The target is a barstar (barnase inhibitor) domain-containing protein from Caulobacteraceae.

Target sequence: MKRIEIDVAACRNPKEFGRVLQEAILALPGHGSSIEAFVDSMVFGTMSELSPPYMITVNGATNPEVRAFAERLSNAIGQARLERRTRRGDDSEVVLKVA

Starting antibody Fv, numbered sequentially along each chain: VH: EVQLVQSGAEVKKPGSSVKVSCKASGGTFRSLGISWVRQAPGQGLEWMGVIVLLSGYTDYAQKFQGRVTITADESTSTAYMELSSLRSEDTAVYYCARRAVTTEKEARYYWGQGTLVTVSS VL: NFMLTQPHSVSESPGKTVTISCTRSSGNIGIYSVQWYQQRPGSAPTTVIYRNSNRPSGVPDRFSGSIDSSSNSASLTISGLKTEDEADYYCQSKDDSIYLMVFGGGTKLTVL

Computed backbone of the complex, before any changes:
Amino acid sequence: MKRIEIDVAACRNPKEFGRVLQEAILALPGHGSSIEAFVDSMVFGTMSELSPPYMITVNGATNPEVRAFAERLSNAIGQARLERRTRRGDDSEVVLKVA
Amino acid sequence: EVQLVQSGAEVKKPGSSVKVSCKASGGTFRSLGISWVRQAPGQGLEWMGVIVLLSGYTDYAQKFQGRVTITADESTSTAYMELSSLRSEDTAVYYCARRAVTTEKEARYYWGQGTLVTVSS
Amino acid sequence: NFMLTQPHSVSESPGKTVTISCTRSSGNIGIYSVQWYQQRPGSAPTTVIYRNSNRPSGVPDRFSGSIDSSSNSASLTISGLKTEDEADYYCQSKDDSIYLMVFGGGTKLTVL
Repeated sequence: MKRIEIDVAACRNPKEFGRVLQEAILALPGHGSSIEAFVDSMVFGTMSELSPPYMITVNGATNPEVRAFAERLSNAIGQARLERRTRRGDDSEVVLKVA
Repeated sequence: EVQLVQSGAEVKKPGSSVKVSCKASGGTFRSLGISWVRQAPGQGLEWMGVIVLLSGYTDYAQKFQGRVTITADESTSTAYMELSSLRSEDTAVYYCARRAVTTEKEARYYWGQGTLVTVSS
Repeated sequence: NFMLTQPHSVSESPGKTVTISCTRSSGNIGIYSVQWYQQRPGSAPTTVIYRNSNRPSGVPDRFSGSIDSSSNSASLTISGLKTEDEADYYCQSKDDSIYLMVFGGGTKLTVL
């Protein structure tokens, strides 16, 4: 299990959080910053060179918009993984944990 | 172990071209990118450009646009940097650098040993 | 375009602590991941800090990195200085292109 910690205390908005996260997942050129883009790359393995299993821990999410986005993404990842297990019978062992 | 092994030193005349190779081993060659960085004698590090194998993406520093070409051969895990229209100020050590993940916690740059290119008349 | 500014040189005695600064001219340093490289004479650079504060395996824990958002700067701190720490140190960051590498001018550390 790869364990990566990111510090987002300096992030002022979800776009800046997205750039920190893109680097952490080794995103390919053209990766978007939406929740849907991150779910696609993290759960379904497109446009990212970081292979599961991994956990990313988000530290310093003190900005309310950044925290809300990170928590929405964490929940969306979990839901997408559940759906993948149910429909395909496999999993992508990826966790985004908001500390 | 991630390793980058570069081609040997070269002496070139002004106006010619040089092509330096960088053979990667260990880790995934299709990693985030292979960058080229140079260092003139007594000077700092200067980024020249990058190639990303998975997408074929290339990007070059404005200073070198039009003179530098970065390519790769995935079958041999080798990247190449070609610099044309050489001048004496192009005398430098040329490095390749690759970002790779070697442990559960690491994503860092690994550097080749450097290739001295001397441009003299 | 942006620049990273480092002091040209720093010196300190063995056993002491030194801090090397790296100030970013524009853009939020806190979101554009900072790396620190050590380069000994005649050698290629090696990574001592990546993603602001992380140490690669094999780098002693006396090397640490930090970010100060209020001054838009990064710092490399080396405690318990040893003579083998004498080297050039470069900070490096990027902008919206995550593949760009912009280097600071480098800092010569002398251990007296």

All structures and changes in binding described here come from computation, not measurement.

## Variant 1

Heavy-chain serine 31 grazes target Glu49, and heavy-chain glutamate 104 rests against target Met1 and Lys2. What follows from mutating serine 31 to histidine and glutamate 104 to glutamine?

Prediction: The pair is expected to hurt, so the starting design remains the current lead. The complex cannot be modelled reliably, leaving the cause open.

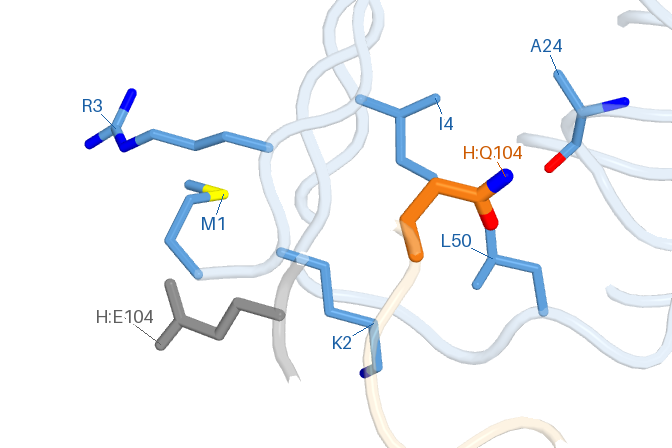
Heavy-chain glutamate 104 (gray) to glutamine (orange), overlaid on the earlier pose, with target residues including Met1, Lys2 and Arg3 in blue. Here and below, any dashes link polar atoms that lie close in one sampled model; the discussion ignores those that don't recur across predictions.

## Variant 2

Heavy-chain valine 101 brushes target Leu26, while light-chain aspartate 96 forms a salt bridge with target Arg19. How do valine 101 to alanine and aspartate 96 to glutamate fare?

Prediction: They are expected to hurt. Glutamate keeps the charge, but no dependable structure shows whether the bridge survives.

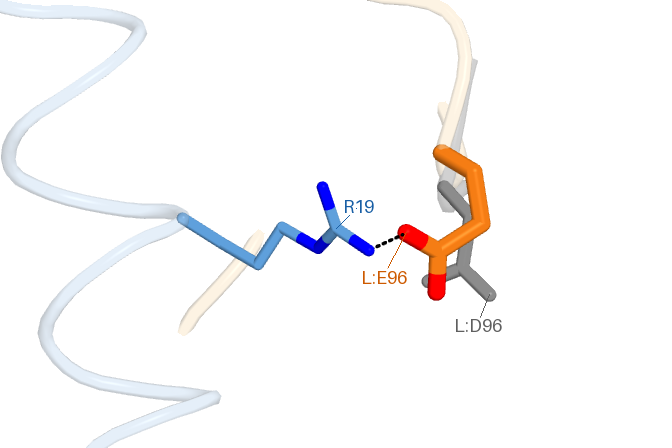
Light-chain aspartate 96 to glutamate, beside target Arg19.

## Variant 3

Heavy-chain arginine 99 pairs with target Glu23, and heavy-chain glutamate 104 meets target Met1 and Lys2. What if both become isoleucine?

Prediction: This is expected to hurt. Losing the arginine's salt bridge is a plausible cause, though the pose is uncertain and neither mutation is isolated.

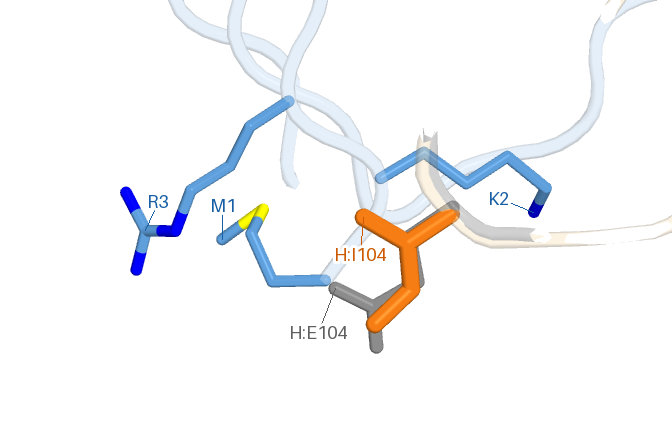
Heavy-chain glutamate 104 to isoleucine, overlaid on the earlier pose near target Met1, Lys2 and Arg3.

## Variant 4

In the heavy chain, arginine 30 skims target Glu49 and serine 55 has no lasting target contact. What does mutating both to leucine do?

Prediction: The two leucines are expected to hurt. There is no trustworthy pose to explain why.

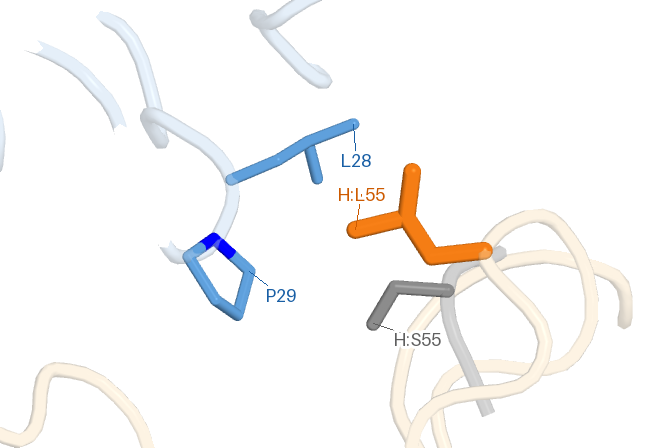
Heavy-chain serine 55 to leucine, with target Leu28 and Pro29.

## Variant 5

Heavy-chain leucine 32 lies against target Leu26, its backbone hydrogen-bonding to target Glu49. Light-chain arginine 51 grazes target Ile4 and Glu5. What about leucine 32 to phenylalanine with arginine 51 to threonine?

Prediction: Together they are expected to hurt. The antibody cannot be placed with confidence, and either mutation could be responsible.

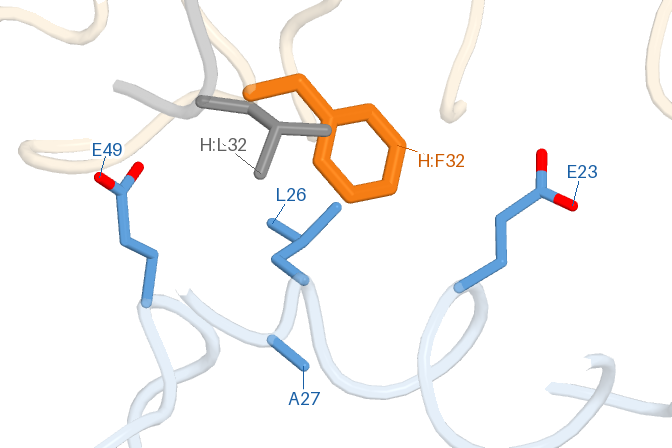
Heavy-chain leucine 32 to phenylalanine, near target Leu26 and Glu49.

## Variant 6

Suppose we mutate heavy-chain leucine 32 to lysine, beside target Leu26 and Glu49, and heavy-chain glutamate 104 to serine, beside target Met1 and Lys2. What happens?

Prediction: The combination is expected to hurt badly. Its geometry is unresolved, but a charge may be poorly tolerated against hydrophobic target Leu26.

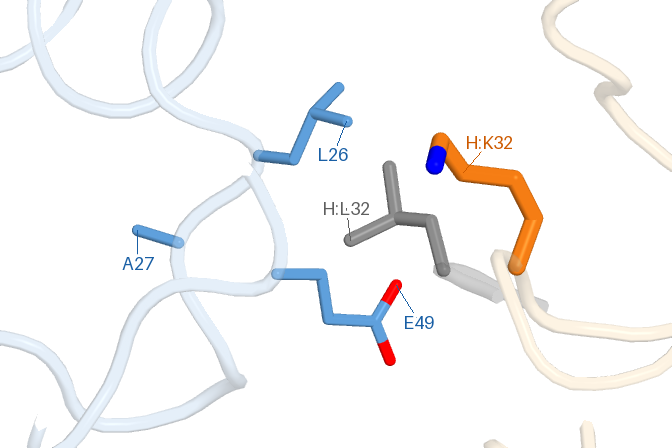
Heavy-chain leucine 32 to lysine, with target Leu26, Ala27 and Glu49.

## Variant 7

Heavy-chain leucine 32 contacts target Leu26 and Glu49, and light-chain arginine 51 just reaches target Ile4 and Glu5. How do leucine 32 to tyrosine and arginine 51 to proline fare?

Prediction: These are expected to hurt greatly, and no reliable pose emerges. Tyrosine might crowd its site, or proline might distort its loop.

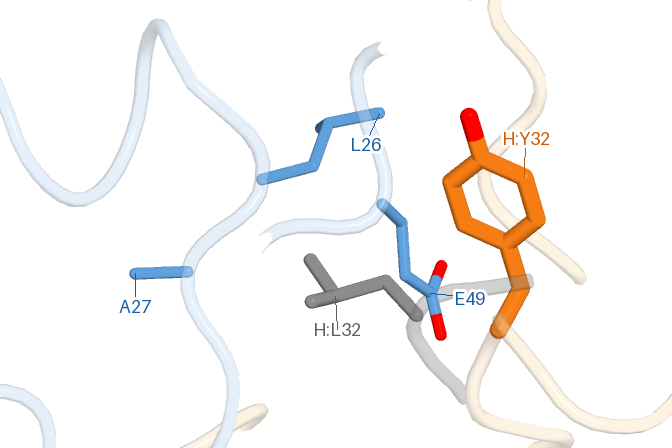
Heavy-chain leucine 32 to tyrosine, overlaid on the earlier pose near target Leu26, Ala27 and Glu49.

## Variant 8

Heavy-chain lysine 105 brushes target Arg3, and light-chain lysine 94 lies against target Glu23 in a salt bridge. What follows from lysine 105 to glycine and lysine 94 to aspartate?

Prediction: The pair is expected to help, and both enter the current lead. Heavy-chain Gly105 grazes target Ile4. Light-chain Asp94 takes over the salt bridge to target Arg19 from light-chain Asp96, and the backbone of light-chain Asp95 hydrogen-bonds to that arginine too. Heavy-chain Leu32 loses its bond to target Glu49. Better engagement of the arginine may outweigh the losses, though the glycine could also contribute.

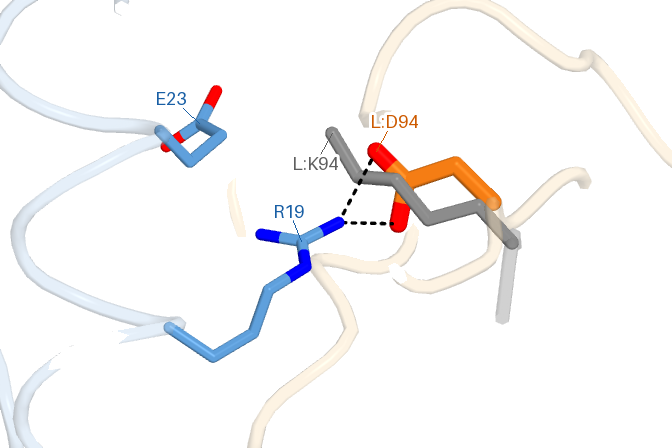
Light-chain lysine 94 to aspartate, with target Arg19 and Glu23.

## Variant 9

Heavy-chain threonine 103 makes glancing contact with target Lys2. What does threonine 103 to glutamine do?

Prediction: Glutamine is expected to help and joins the current lead. The longer side chain only skims target Met1 and Lys2, while light-chain Ile31 loses its packing against target Arg19, so the contacts do not explain the gain.

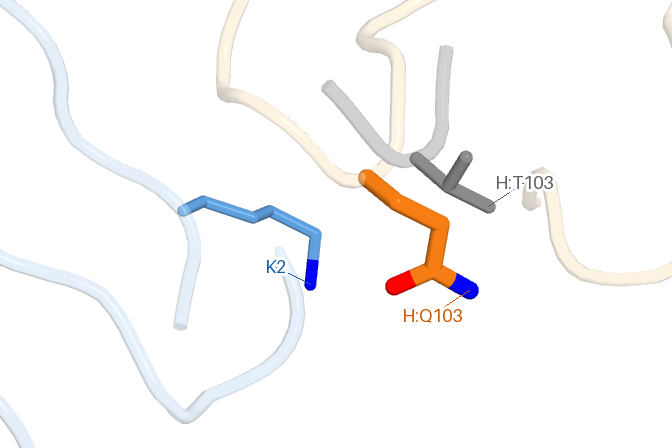
Heavy-chain threonine 103 to glutamine, beside target Lys2.

## Variant 10

Heavy-chain arginine 30 lightly touches target Glu49. How does arginine 30 to tyrosine fare?

Prediction: It is expected to hurt. Tyrosine makes the same marginal contact, which offers no clear explanation.

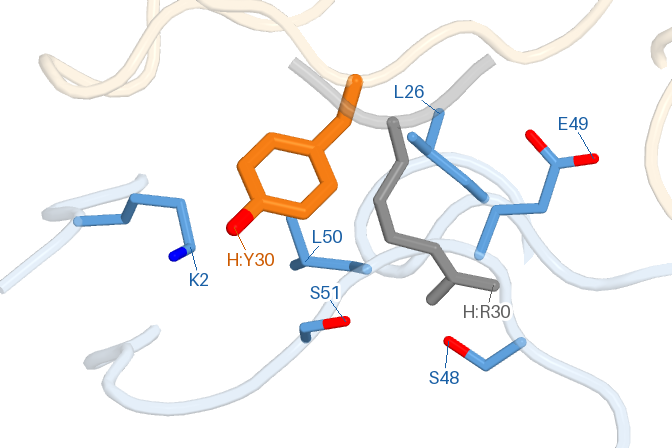
Heavy-chain arginine 30 to tyrosine, near target Ser48, Glu49 and Leu50.

## Variant 11

Heavy-chain tyrosine 57 rests on target Pro29, and light-chain isoleucine 31 nestles against target Cys11, Glu16 and Val20. What about tyrosine 57 to alanine with isoleucine 31 to valine?

Prediction: Shortening both is expected to hurt severely. Alanine loses touch with the target, and valine meets target Glu16 and Arg19 but no longer packs against Cys11 or Val20. Among other shifts, light-chain Asp94 approaches the like charge of target Glu23. Lost hydrophobic packing at either site is a likely cause.

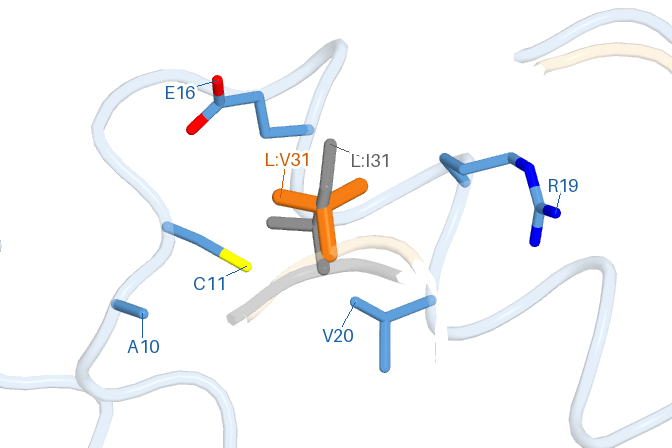
Light-chain isoleucine 31 to valine, with target Cys11, Glu16, Arg19 and Val20.

## Variant 12

In the current lead, light-chain arginine 51 forms a salt bridge with target Glu23 and leans on target Ala24. Light-chain aspartate 95 bonds through its backbone to target Arg19. What follows from arginine 51 to leucine and aspartate 95 to tryptophan?

Prediction: The change is expected to hurt. Leucine merely brushes target Glu23, and tryptophan finds no stable partner. Light-chain Asp94 also loses its bridge to target Arg19 and sits near target Glu23, suggesting that disrupted charge pairing is to blame.

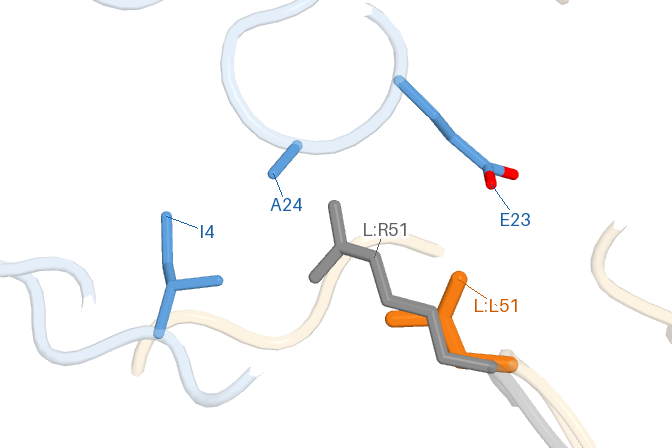
Light-chain arginine 51 to leucine, with target Ile4, Glu23 and Ala24.

## Variant 13

Light-chain glycine 30 just reaches target Ala10. What does glycine 30 to glutamate do?

Prediction: This single mutation is expected to hurt greatly. No credible pose is available, but the loop may need glycine's small size or backbone freedom.

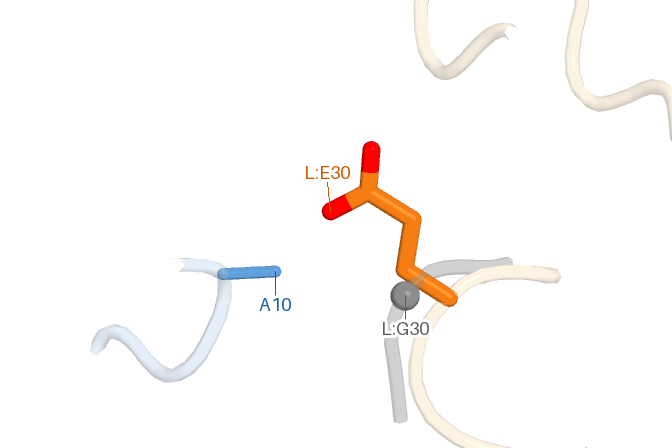
Light-chain glycine 30 to glutamate, beside target Ala10.

## Variant 14

Heavy-chain arginine 30 grazes target Glu49, and light-chain aspartate 94 pairs with target Arg19. How do arginine 30 to histidine and aspartate 94 to glutamate fare?

Prediction: They are expected to help, and the current lead takes both. Histidine makes no persistent target contact. Glutamate keeps the salt bridge despite lying near acidic target Glu23, against which light-chain Ser33 now packs. The longer acid may reach target Arg19 more comfortably, but neither mutation can be credited alone.

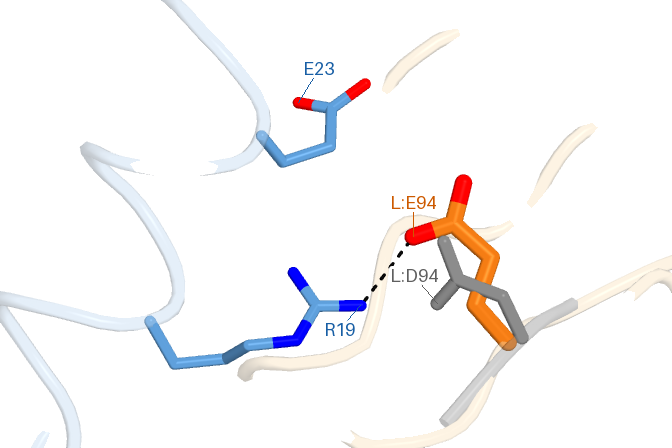
Light-chain aspartate 94 to glutamate, with target Arg19 and Glu23.

## Variant 15

Heavy-chain glutamine 103 skims target Met1 and Lys2, while light-chain isoleucine 98 lies across target Arg19, Glu23 and Ala27. What about glutamine 103 to arginine with isoleucine 98 to proline?

Prediction: This pairing is expected to hurt badly. Arginine keeps the same faint contacts, whereas proline only brushes target Arg19 and Ala27. Reduced packing along the target's helix seems the likelier cause.

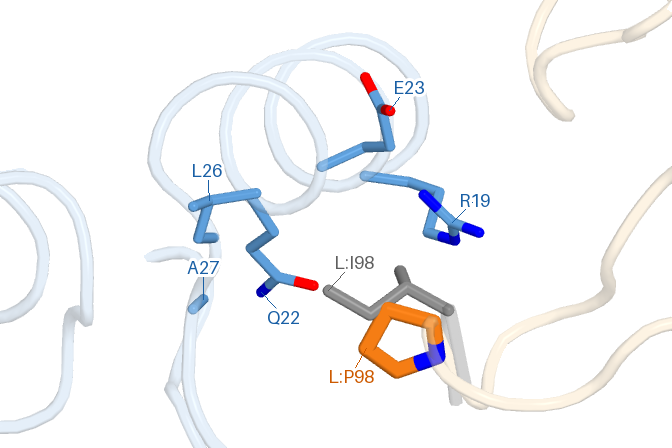
Light-chain isoleucine 98 to proline, near target Arg19, Glu23 and Ala27.

## Variant 16

Light-chain isoleucine 31 now sits among target Cys11, Glu16, Arg19 and Val20. What follows from isoleucine 31 to lysine?

Prediction: Lysine is expected to hurt severely. Its placement is uncertain, but this result and the valine variant both fit a site that prefers a hydrophobic side chain of isoleucine's size.

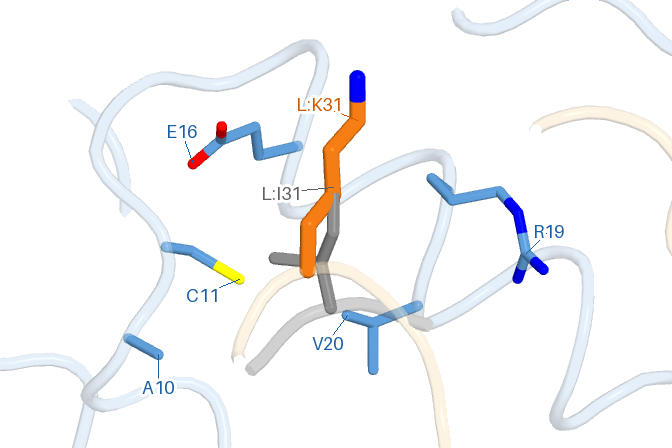
Light-chain isoleucine 31 to lysine, overlaid on the earlier pose near target Cys11, Glu16, Arg19 and Val20.

## Variant 17

Heavy-chain tyrosine 57 covers target Pro29, and heavy-chain glutamate 104 shares a backbone-to-backbone hydrogen bond with target Arg3. How do tyrosine 57 to tryptophan and glutamate 104 to aspartate fare?

Prediction: Although conservative, the pair is expected to hurt. Tryptophan still rests on the proline, but aspartate scarcely reaches target Arg3. The lost backbone bond may be the cost, though the larger ring cannot be excluded.

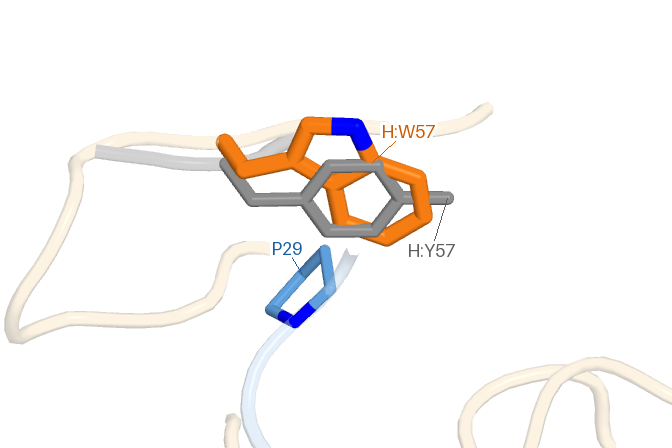
Heavy-chain tyrosine 57 to tryptophan, beside target Pro29.

## Variant 18

Light-chain arginine 51 holds a salt bridge with target Glu23. What does arginine 51 to serine do?

Prediction: On its own, it is expected to hurt greatly. Serine has no sustained target contact, and heavy-chain Glu104 loses its backbone bond to target Arg3. Light-chain Ser33 trades packing for a hydrogen bond to target Glu23, apparently a poor substitute for the charge pair.

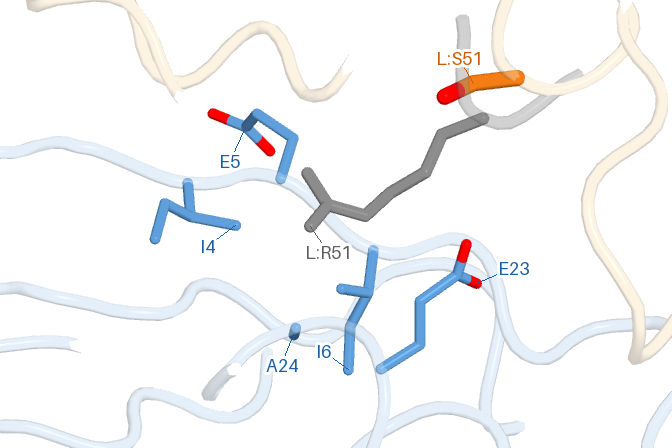
Light-chain arginine 51 to serine, near target Ile4, Glu23 and Ala24.

## What the predictions favor

The best design is variant 14, predicted to bind far better than the start. It carries heavy-chain arginine 30 to histidine, threonine 103 to glutamine and lysine 105 to glycine, plus light-chain lysine 94 to glutamate.

Final sequence: VH: EVQLVQSGAEVKKPGSSVKVSCKASGGTFHSLGISWVRQAPGQGLEWMGVIVLLSGYTDYAQKFQGRVTITADESTSTAYMELSSLRSEDTAVYYCARRAVTQEGEARYYWGQGTLVTVSS VL: NFMLTQPHSVSESPGKTVTISCTRSSGNIGIYSVQWYQQRPGSAPTTVIYRNSNRPSGVPDRFSGSIDSSSNSASLTISGLKTEDEADYYCQSEDDSIYLMVFGGGTKLTVL

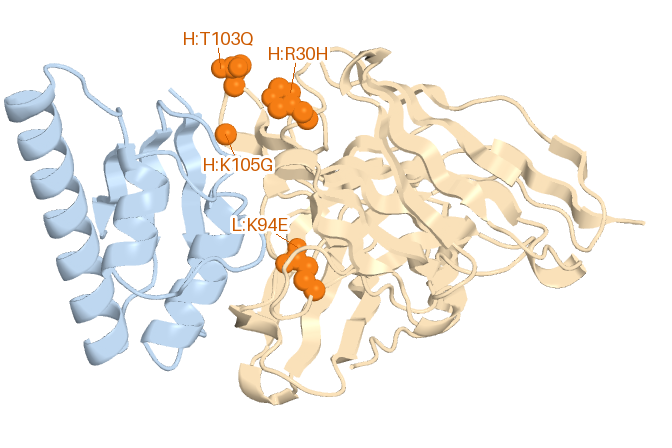
The whole final complex, with the target pale blue, the antibody pale orange and side chains that differ from the start as orange spheres.

The confidently modelled final interface centres on opposite charges along a target helix. The predictions favor an acid at light-chain position 94 for target Arg19, and arginines at light-chain 51 and heavy-chain 99 for target Glu23. Of these, only light-chain Arg51 is tested alone.

Around those charges, they favor hydrophobic packing: light-chain Ile31 against target Cys11 and Val20, light-chain Ile98 along the helix, and heavy-chain Tyr57 and light-chain Tyr99 on target Pro29. Near the target's N-terminus, they favor heavy-chain Gln103 and Glu104, the latter bonded to the backbone of target Arg3.

They argue against removing the paired arginines, shrinking the packing residues, or placing a charge at light-chain 30 or 31. Aromatic or basic replacements for heavy-chain Leu32 also look unfavorable, although each is seen only alongside another mutation.